# Substitutions in an antibody against the RNA-binding protein MJ0652

The surface covered by this antibody consisted mainly of two helical stretches and the acidic loop between them, where leucine and tyrosine side chains lay among glutamates and lysines. It belongs to MJ0652, a probable RNA-binding protein from Methanocaldococcus jannaschii.

Target sequence: MVIFMTEEQKRKLTGKMKRMLRAKAHHLEPVVWVGKEGSEKVIKEVDRQLKERGLIKVKVRKAALLYEDKYEIAEKLAKACDAEVVSVVGHVITLFRPREGWKKYLAKKPKKKVKKDEKIIELFEKFKKKAVKE

Starting antibody Fv: VH: EVQLVQSGAEVKKPGSSVKVSCKASGGTFAFLTASWVRQAPGQGLEWMGVIYHYVGHPNYAQKFQGRVTITADESTSTAYMELSSLRSEDTAVYYCARVNFKYKLLLYWGQGTLVTVSS VL: NFMLTQPHSVSESPGKTVTISCTRSSGSIGSILVQWYQQRPGSAPTTVIYENNKRLSGVPDRFSGSIDSSSNSASLTISGLKTEDEADYYCQSNDNSKPITVFGGGTKLTVL

This is the structural model for those sequences.
Amino acid sequence: MVIFMTEEQKRKLTGKMKRMLRAKAHHLEPVVWVGKEGSEKVIKEVDRQLKERGLIKVKVRKAALLYEDKYEIAEKLAKACDAEVVSVVGHVITLFRPREGWKKYLAKKPKKKVKKDEKIIELFEKFKKKAVKE
Amino acid sequence: EVQLVQSGAEVKKPGSSVKVSCKASGGTFAFLTASWVRQAPGQGLEWMGVIYHYVGHPNYAQKFQGRVTITADESTSTAYMELSSLRSEDTAVYYCARVNFKYKLLLYWGQGTLVTVSS
Amino acid sequence: NFMLTQPHSVSESPGKTVTISCTRSSGSIGSILVQWYQQRPGSAPTTVIYENNKRLSGVPDRFSGSIDSSSNSASLTISGLKTEDEADYYCQSNDNSKPITVFGGGTKLTVL
């Protein structure tokens, strides 16, 4: 079983939308820092900030670069938080997850013959396990 | 257990291109970050580049810039490396190497793909 | 960019100890993390050591890794050498600020 998004309705940010988001983000200050403890330690805080603000900057400290490069950090945060990477400039990652949800941003999916993808199911179960805590 | 399975050996003529595939099987790669490394006969390991799927930013070694294209297909859990304008010095075993994002420094290697470039 | 320099070859008798060096050309060895791979003839490389000194599960205790800031180098040490240890060994790290991946030139270990 797939989660809330299906393979048939993938979100899409146009080049125009990304340019607009970069312009809006230009004056924002970072709200999350990735340090020596790595990107995984900040996933919960990034999720919280995206829920509150929708468009945020994450600053990568030099100490974080011992373990991960900035693109690897962006990849992990975007996937774990269901966000899009708007830009990676210097050591600053700009992430977007609309507070109203992705509905407004869905693109019409190309037609294809679809079976449930075992990989997607496994990813969903991984996120479920990480998200569920006592 | 995760396995990386690469496409079979290829014999190519100078000036042509080759596209090597690398599929994860027997497990799950949550992310499609894949690196490509080659090894000419009797020589050392040479890093070619990496793909960051969700960032959409390939990063290539300067030596291969303009000739290499690294891509990924999340639906099939497969990464690709295409090298164009082949020459005899491109004869090598081409390896894919992928990381588990939790243990990002621990590389898992494919079995290698021999590409032979001869006239 | 930095380079990682290894000796071209080392040799030692069964039961003895060998150390393979990996010297960083510029910047501090302490600002990167070093991996070590073993490659037997005809085979893909396999990980032996990651994060300077951590053994991959299933790697014998006689393999160890270390770093030394004074020589700006990492080392792979193999004690109690066995003939099956005869292989090529590569150190590897990343310059995560670029980013790029850097391999050493490789060391052929011969067990006499």
């Amino acid at each position: 079983m797939v989660i809330f998004m299906t393979e048939e309705q993938k979100r899409k940010l146009t080049g125009k939308m990304k340019r607009m988001l970069r312009a809006k983000a230009h004056h924002l200050e970072p709200v999350v820092w990735v340090g020596k403890e790595g990107s995984e330690k900040v996933i919960k805080e990034v999720d919280r900030q995206l829920k509150e603000r929708g468009l945020i900057k994450v600053k990568v400290r030099k100490a974080a670069l011992l373990y991960e490069d900035k693109y690897e950090i962006a990849e992990k945060l975007a996937k774990a938080c269901d966000a899009e990477v708007v830009s990676v400039v210097g050591h600053v990652i700009t992430l977007f997850r609309p507070r109203e949800g992705w509905k407004k941003y869905l693109a019409k999916k190309p037609k294809k013959k679809v079976k449930k993808d075992e990989k997607i199911i496994e990813l969903f179960e991984k996120f479920k396990k990480k998200a569920v805590k006592e | 257990e995760v396995q990386l399975v690469q496409s079979g050996a290829e014999v190519k003529k100078p000036g042509s291109s080759v596209k090597v595939s690398c599929k994860a099987s027997g497990g799950t790669f949550a992310f499609l970050t894949a690196s490509w490394v080659r090894q000419a006969p009797g020589q050392g390991l040479e890093w070619m580049g990496v793909i960051y799927h969700y960032v959409g930013h390939p990063n290539y070694a300067q030596k291969f810039q303009g000739r290499v294209t690294i891509t990924a297909d999340e639906s099939t859990s497969t990464a690709y490396m295409e090298l164009s304008s082949l020459r005899s010095e491109d004869t090598a075993v081409y390896y894919c190497a992928r990381v588990n994002f939790k243990y990002k420094l621990l590389l898992y290697w494919g079995q290698g793909t021999l590409v032979t470039v001869s006239s | 960019n930095f380079m990682l320099t290894q000796p071209h070859s080392v040799s030692e008798s069964p039961g003895k100890t060998v150390t393979i060096s990996c010297t960083r050309s510029s910047g501090s060895i302490g600002s990167i993390l070093v991996q070590w791979y073993q490659q037997r003839p005809g085979s893909a490389p396999t990980t032996v050591i990651y994060e300077n000194n951590k053994r991959l599960s299933g790697v014998p205790d006689r393999f160890s890794g270390s770093i030394d800031s004074s020589s700006n180098s990492a080392s792979l040490t193999i004690s109690g050498l066995k003939t099956e240890d005869e292989a090529d060994y590569y150190c590897q790290s990343n310059d995560n600020s670029k980013p790029i991946t850097v391999f050493g030139g490789g060391t052929k270990l011969t067990v006499l």

All structures and outcomes here were predicted, with no affinity measurements behind them. Residues are numbered sequentially along each chain, without an antibody numbering scheme.

At the start, the heavy-chain loop CDR-H2 lay along the target from Asp69 to Lys79, and CDR-H3 reached target Glu68, Glu75 and Lys76. The light chain covered the target from Leu65 to Tyr71. Each round was built on and compared with the parent, the best design up to that point.

## Round 1: tyrosine in place of light-chain Pro99

Light-chain Pro99, in CDR-L3, rested against target Asp69 and Tyr71. Tyrosine there was predicted to be beneficial, and the variant became the parent.

The new ring kept those neighbours and also reached target Lys70, so it probably helped by covering more surface. The pose shifted too, bringing heavy-chain Tyr52 against target Glu75 and heavy-chain Val55 against target Val85.

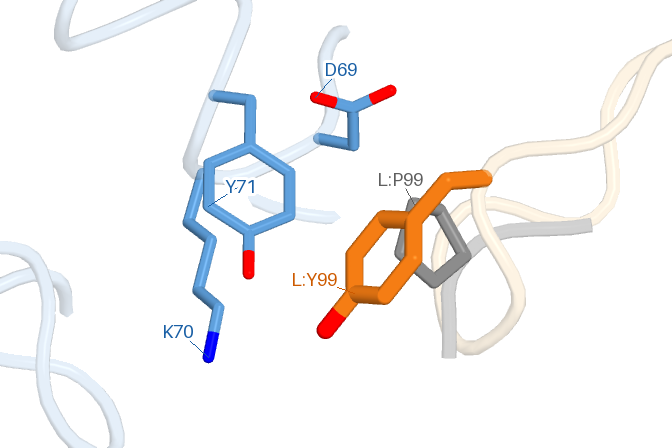
Tyrosine (orange) in place of light-chain Pro99 (gray), with target Asp69, Lys70 and Tyr71 in blue. These views use one predicted model apiece and draw its polar contacts as dashes; only those that persist from model to model count as bonds in the text.

## Round 2: phenylalanine in place of heavy-chain Tyr54, leucine in place of heavy-chain Lys104

In CDR-H2, Tyr54 lay against target Glu75, Ala78 and Lys79, its backbone hydrogen-bonded to Glu75. In CDR-H3, Lys104 touched target Tyr67 and Glu68, near the like charge of Lys76. Together the substitutions were predicted to be severely damaging.

The antibody could not be placed reliably, leaving no way to divide the blame between the lost hydroxyl and the lost charge.

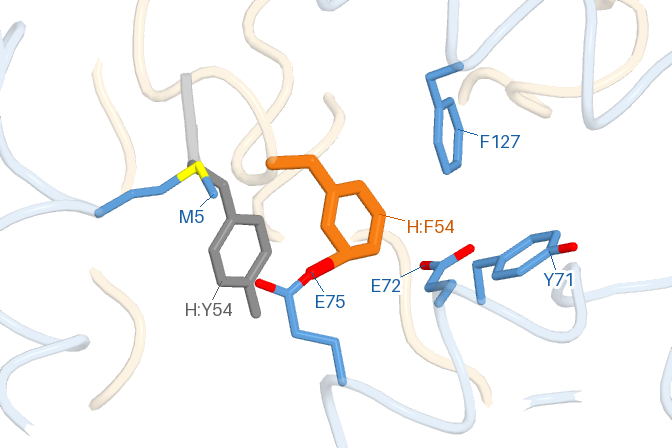
Phenylalanine in place of heavy-chain Tyr54, with the parent overlaid on the new pose and target Met5, Tyr71, Glu72, Glu75 and Phe127 drawn.

## Round 3: isoleucine in place of heavy-chain Tyr52

This CDR-H2 tyrosine hydrogen-bonded to target Asp69 and lay against Tyr71, Glu72 and Glu75. With isoleucine, predicted affinity was far lower.

No dependable pose emerged. A branched aliphatic side chain presumably could replace neither the broad ring nor its hydrogen bond.

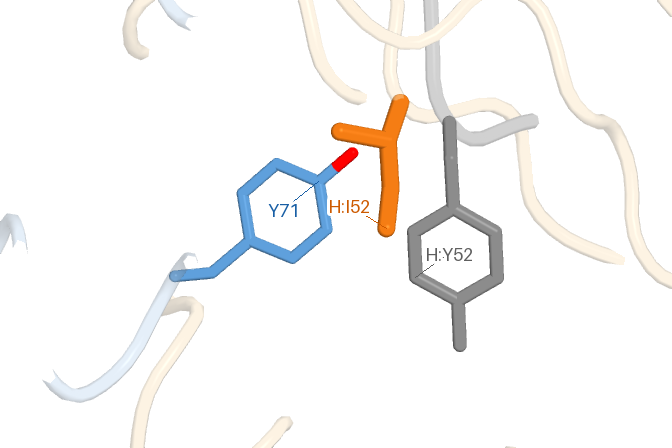
Isoleucine in place of heavy-chain Tyr52, with the parent overlaid on the new pose and target Tyr71 drawn.

## Round 4: phenylalanine in place of heavy-chain Tyr54, arginine in place of heavy-chain Val99

Heavy-chain Tyr54 met target Glu75, Ala78 and Lys79, whereas Val99 in CDR-H3 had no consistent partner. The pair came out behind in the prediction.

The arginine formed a salt bridge with target Glu72, while the phenylalanine kept the backbone bond but exchanged target Lys79 for Glu84. Heavy-chain Val55 also lost target Tyr71. The new salt bridge apparently did not offset the other changes.

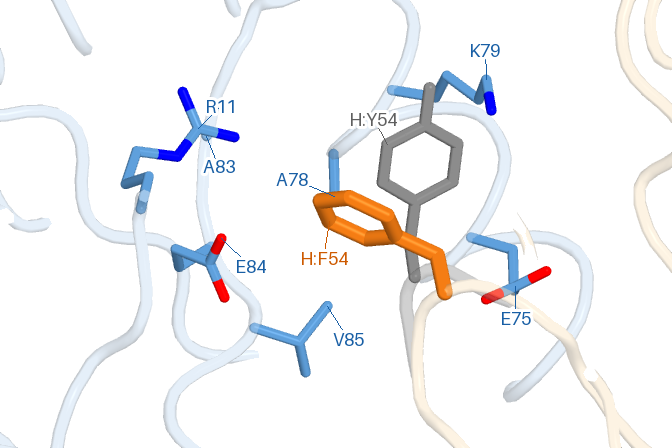
Phenylalanine in place of heavy-chain Tyr54, with target residues including Glu75, Ala78, Lys79 and Glu84.

## Round 5: arginine, threonine and glycine in place of heavy-chain His57, Pro58 and Tyr103

His57 in CDR-H2 leaned on target Tyr71; neither its neighbour Pro58 nor Tyr103 in CDR-H3 made steady contact. The combination was expected to help, and all three substitutions entered the parent.

Arginine stayed against target Tyr71, threonine found no partner, and glycine only grazed target Tyr67, Glu68 and Lys76. Arginine's flat, charged end can stack on aromatic rings, a plausible benefit, though this round alone could not assign credit.

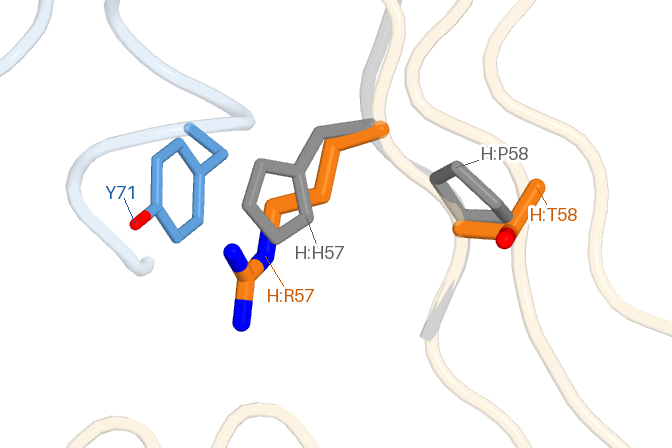
Arginine and threonine in place of heavy-chain His57 and Pro58, with target Tyr71.

## Round 6: asparagine, valine and tryptophan in place of heavy-chain Tyr52, His53 and Gly56

Within CDR-H2, Tyr52 hydrogen-bonded to target Asp69, the backbone of His53 bonded to target Glu75, and Gly56 had no lasting contact. This variant fell far behind in the prediction.

Its position on the target was uncertain. Losing the tyrosine may have been enough, as in round 3, although tryptophan could also have distorted the loop.

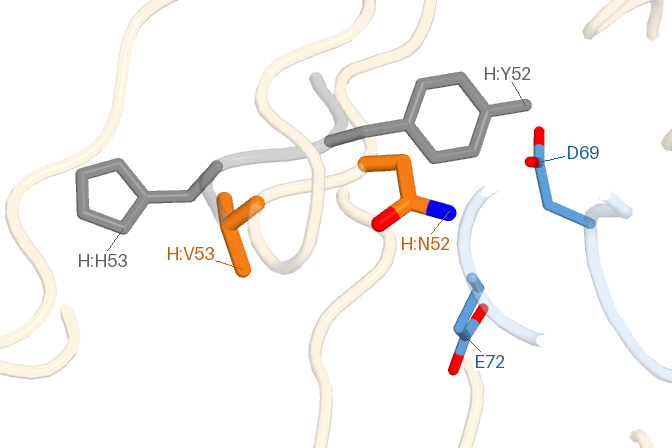
Asparagine and valine in place of heavy-chain Tyr52 and His53, with the parent overlaid on the new pose and target Asp69 and Glu72 drawn.

## Round 7: tyrosine and arginine in place of heavy-chain Phe101 and Lys102

In CDR-H3, Phe101 touched target Ile43, Lys76 and Ala80, and Lys102 touched target Glu40. The substitutions were predicted to be neutral and were not kept.

Tyrosine met target Glu40 and Lys76, and the arginine's backbone hydrogen-bonded to Glu40. These conservative changes seemed to trade contacts of similar worth.

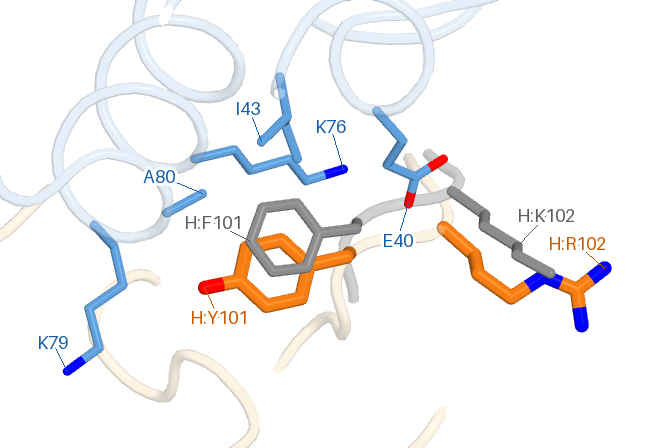
Tyrosine and arginine in place of heavy-chain Phe101 and Lys102, with target Glu40, Ile43, Lys76, Lys79 and Ala80.

## Round 8: leucine in place of heavy-chain Tyr54, tyrosine in place of light-chain Asn96

Heavy-chain Tyr54 covered target Glu75, Ala78 and Lys79. Asn96, in CDR-L3, hydrogen-bonded to the backbone of target Leu65 and touched Asp69. Predicted affinity dropped steeply.

In a shifted pose, leucine no longer reached target Ala78, while the new tyrosine lay over target Leu65, Leu66 and Asp69 and bonded to the Leu66 backbone. Either change in size could have disturbed the fit.

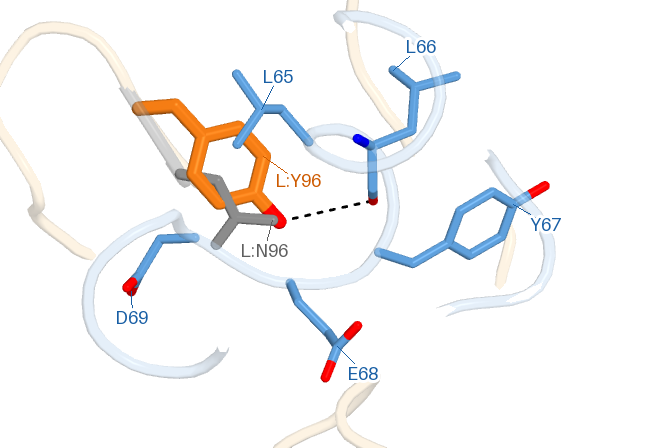
Tyrosine in place of light-chain Asn96, with target Leu65 through Asp69.

## Round 9: histidine in place of heavy-chain Arg57

Heavy-chain Arg57 sat against target Tyr71. Restoring the original histidine was predicted to be deleterious.

Histidine still touched that ring, but heavy-chain Tyr52 lost target Glu75, among other rearrangements. This reversal isolated arginine as a contributor to the gain in round 5, perhaps because a positive charge suited an aromatic partner in acidic surroundings.

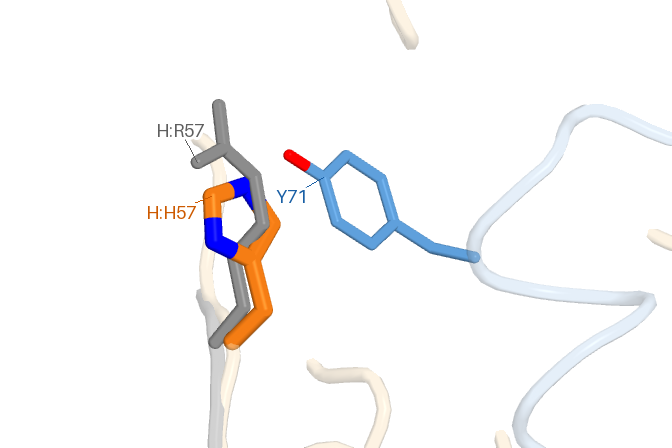
Histidine in place of heavy-chain Arg57, with target Tyr71.

## Round 10: tryptophan and aspartate in place of heavy-chain Ala30 and Asn100, asparagine in place of light-chain Tyr99

Ala30 in CDR-H1 brushed target Lys79, and the backbone of Asn100 in CDR-H3 bonded to target Lys76. Light-chain Tyr99 spanned target Asp69 to Tyr71. The variant came out about level in the prediction, so the parent stayed.

The antibody shifted, placing tryptophan against target Phe127 and Lys130 and aspartate near the like-charged target Glu134. The new asparagine hydrogen-bonded to target Asp69 but missed Lys70. Gains and losses may have cancelled.

## Round 11: phenylalanine in place of heavy-chain Tyr54

This substitution removed only the hydroxyl from the ring lying against target Glu75, Ala78 and Lys79. It was expected to hurt.

Phenylalanine kept the backbone bond to target Glu75, lost Ala78 and picked up Lys10. The hydroxyl had no hydrogen bond of its own to the target in the parent, so its role was unclear; it may have helped seat the ring on this polar surface.

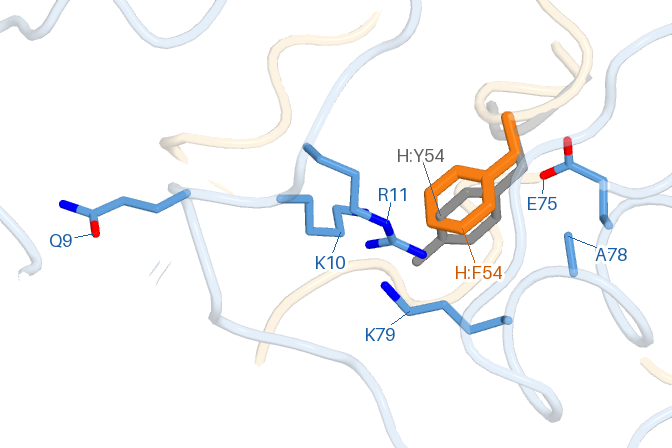
Phenylalanine in place of heavy-chain Tyr54, with target Gln9, Lys10, Arg11, Glu75, Ala78 and Lys79.

## Round 12: tyrosine and glutamate in place of heavy-chain Phe29 and Phe101

Phe29 in CDR-H1 skimmed target Lys79, while heavy-chain Phe101 contacted target Ile43, Lys76 and Ala80. The pair was predicted to be tolerated, without displacing the parent.

Tyrosine made no steady contact, and glutamate scarcely reached target Glu40. The ring at heavy-chain position 101 thus seemed dispensable, although a new hydrogen bond between heavy-chain Tyr54 and target Arg11 may have compensated.

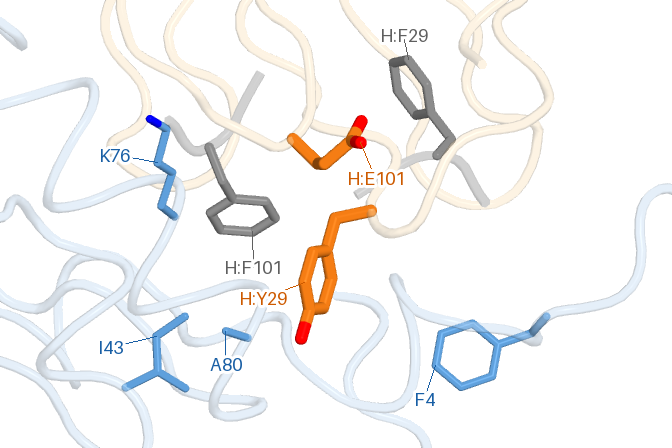
Tyrosine and glutamate in place of heavy-chain Phe29 and Phe101, with target Phe4, Ile43, Lys76 and Ala80.

## Round 13: methionine and phenylalanine in place of light-chain Ile32 and Glu51

Ile32 in CDR-L1 lightly touched target Leu66, and Glu51 in CDR-L2 rested on target Tyr67. Predicted affinity was essentially unchanged, and the parent was retained.

Each new side chain kept its predecessor's partner, suggesting that this edge of the interface was fairly indifferent to their chemistry.

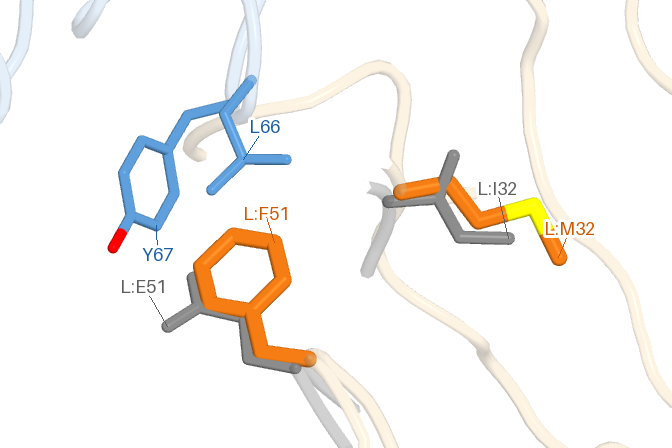
Methionine and phenylalanine in place of light-chain Ile32 and Glu51, with target Leu66 and Tyr67.

## Round 14: tyrosine in place of heavy-chain Val55

Val55 in CDR-H2 sat among target Tyr71, Ala74, Glu75 and Val85, its backbone bonded to Glu75. Tyrosine was predicted to be strongly deleterious.

No trustworthy pose was obtained. The ring was probably too large for the partly hydrophobic space that valine had filled.

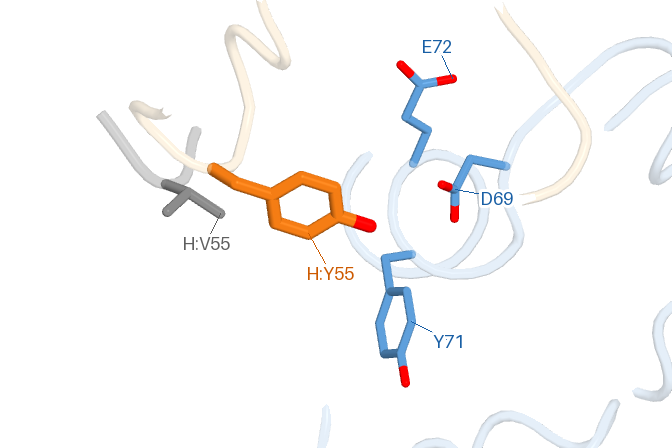
Tyrosine in place of heavy-chain Val55, with the parent overlaid on the new pose and target Asp69, Tyr71 and Glu72 drawn.

## Round 15: serine in place of heavy-chain Phe31, aspartate in place of light-chain Ser97

Phe31 in CDR-H1 lay against target Lys76; Ser97 in CDR-L3 had no regular partner. This pair came out ahead in the prediction, giving a new parent.

The pose moved, the new serine hydrogen-bonded to target Glu72, and heavy-chain Lys104 gained a salt bridge with target Asp69. A small hydrogen-bond donor plausibly suited this acidic patch. The aspartate made no steady contact, but an indirect contribution could not be excluded.

## Round 16: glycine and isoleucine in place of heavy-chain Ser31 and Leu32, serine in place of light-chain Tyr99

In CDR-H1, Ser31 bonded to target Glu72 and Leu32 grazed target Glu75. Light-chain Tyr99 covered target Asp69 to Tyr71. The substitutions were expected to hurt badly.

In the altered pose, glycine and isoleucine only brushed target Glu75, and the hydrogen bonds from heavy-chain positions 31 and 33 to target Glu72 disappeared. The light-chain serine bonded to target Asp69 but lacked the ring's coverage. Losses on either chain could have been responsible.

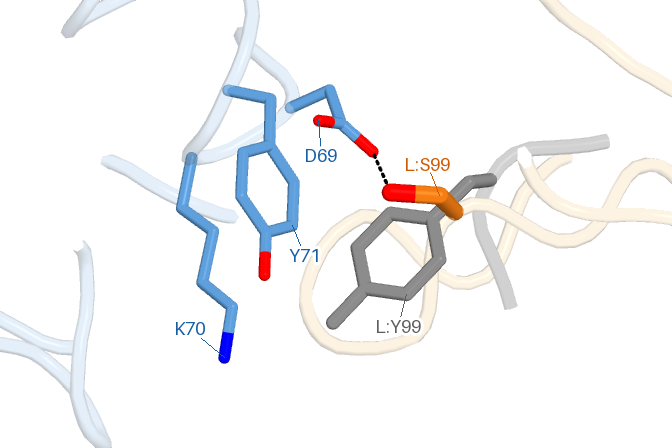
Serine in place of light-chain Tyr99, with target Asp69, Lys70 and Tyr71.

## Round 17: tyrosine and aspartate in place of heavy-chain Ala30 and Asn100

Heavy-chain Ala30 made glancing contact with target Lys76 and Lys79, and the backbone of heavy-chain Asn100 bonded to target Lys76. Predicted affinity was lower.

The antibody shifted, with tyrosine meeting target Met1. Aspartate lost the backbone bond, and heavy-chain Lys104 lost its salt bridge. Contact with the target's terminus was apparently poor compensation.

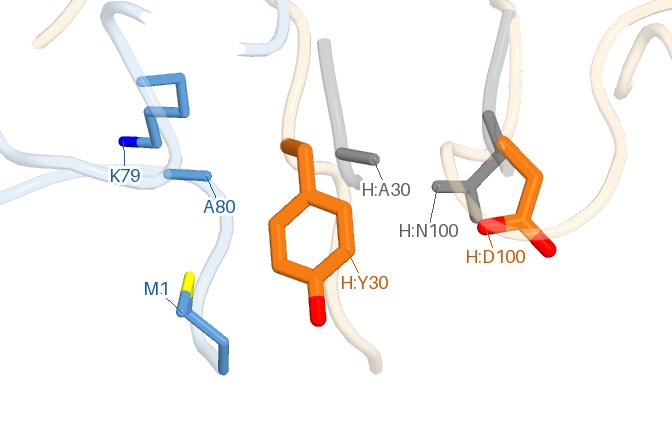
Tyrosine and aspartate in place of heavy-chain Ala30 and Asn100, with target Met1, Lys79 and Ala80.

## Round 18: tyrosine in place of light-chain Asn96

In this parent, light-chain Asn96 hydrogen-bonded to the backbones of target Leu65 and Leu66 and touched Asp69. Tyrosine alone was predicted to be damaging.

It spread across target Leu65 to Asp69 and bonded to the Tyr67 backbone, yet heavy-chain Ser31 and Thr33 lost their bonds to target Glu72. Extra bulk on one chain seemed to unsettle the other.

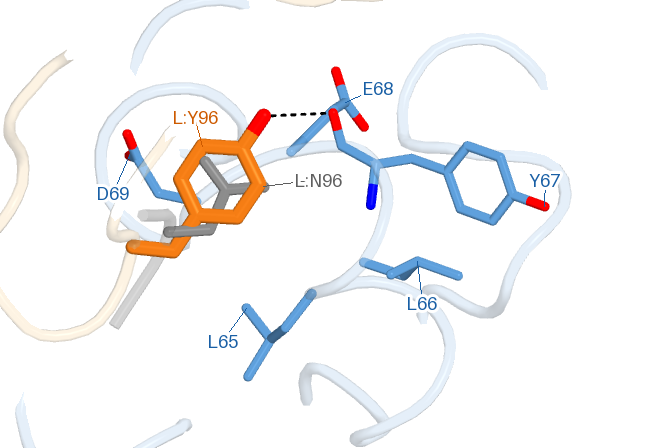
Tyrosine in place of light-chain Asn96, with target Leu65 through Asp69.

## Round 19: serine, methionine and tyrosine in place of heavy-chain Ala30, Lys104 and Leu105

Heavy-chain Ala30 skimmed target Lys76 and Lys79. In CDR-H3, Lys104 formed a salt bridge with target Asp69, and Leu105 brushed target Tyr67. The set was predicted to be neutral and was not carried forward.

With the pose shifted, serine touched target Lys76 and tyrosine had no steady partner. Methionine lay along target Glu68, Asp69 and Glu72 and bonded backbone to backbone with Tyr67, perhaps making up for the lost salt bridge.

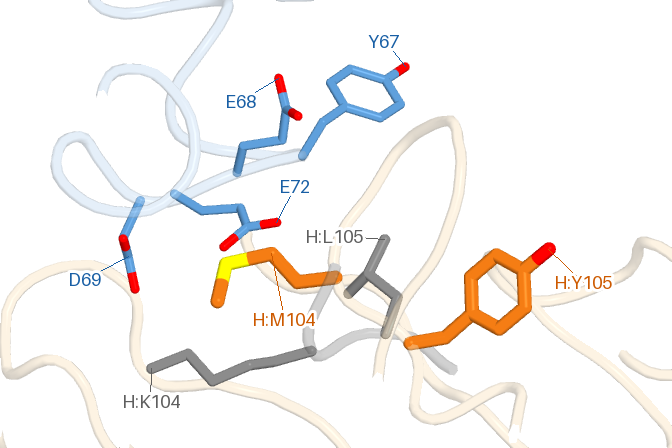
Methionine and tyrosine in place of heavy-chain Lys104 and Leu105, with target Tyr67, Glu68, Asp69 and Glu72.

## The resulting antibody

The best design was the parent established in round 15, which came out far ahead of the starting antibody in the prediction and had a confidently modelled interface. It carried heavy-chain Ser31, Arg57, Thr58 and Gly103, with light-chain Asp97 and Tyr99.

Final sequence: VH: EVQLVQSGAEVKKPGSSVKVSCKASGGTFASLTASWVRQAPGQGLEWMGVIYHYVGRTNYAQKFQGRVTITADESTSTAYMELSSLRSEDTAVYYCARVNFKGKLLLYWGQGTLVTVSS VL: NFMLTQPHSVSESPGKTVTISCTRSSGSIGSILVQWYQQRPGSAPTTVIYENNKRLSGVPDRFSGSIDSSSNSASLTISGLKTEDEADYYCQSNDNDKYITVFGGGTKLTVL

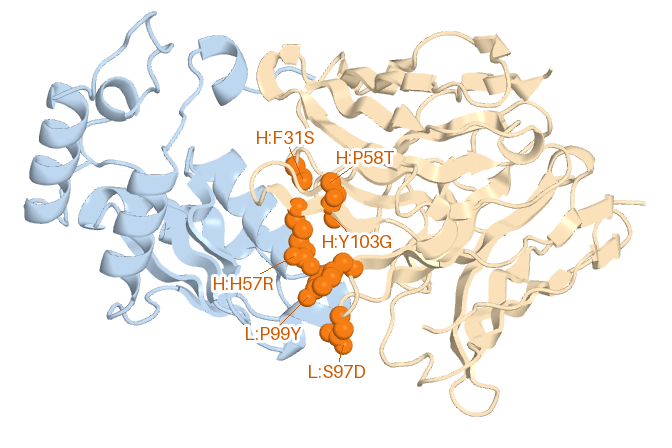
The final complex, with the target pale blue, the antibody pale orange and side chains that differ from the start as orange spheres.

## What this target wants from a binder

The predictions favored a close fit of heavy-chain CDR-H2 along target Asp69 to Lys79. That meant tyrosine at position 52 to bond with target Asp69, tyrosine over phenylalanine at 54, a compact valine at 55, and arginine over histidine at 57, against target Tyr71. The loop's backbone supplied hydrogen bonds to target Glu75.

Around this core, they favored a broad tyrosine over proline at light-chain position 99 and a small, polar asparagine at light-chain 96, facing the target's backbone. The preferred design also met target Glu72 with heavy-chain Ser31 and Thr33, and target Asp69 with heavy-chain Lys104, although none was tested alone and the lysine appeared replaceable.

The predictions argued against bulky rings at heavy-chain 55 or light-chain 96, and against removing the CDR-H2 tyrosines. Heavy-chain 101 and 102 and light-chain 32 and 51 accepted the changes tried without benefit, and added contacts with the target's termini brought no predicted gain.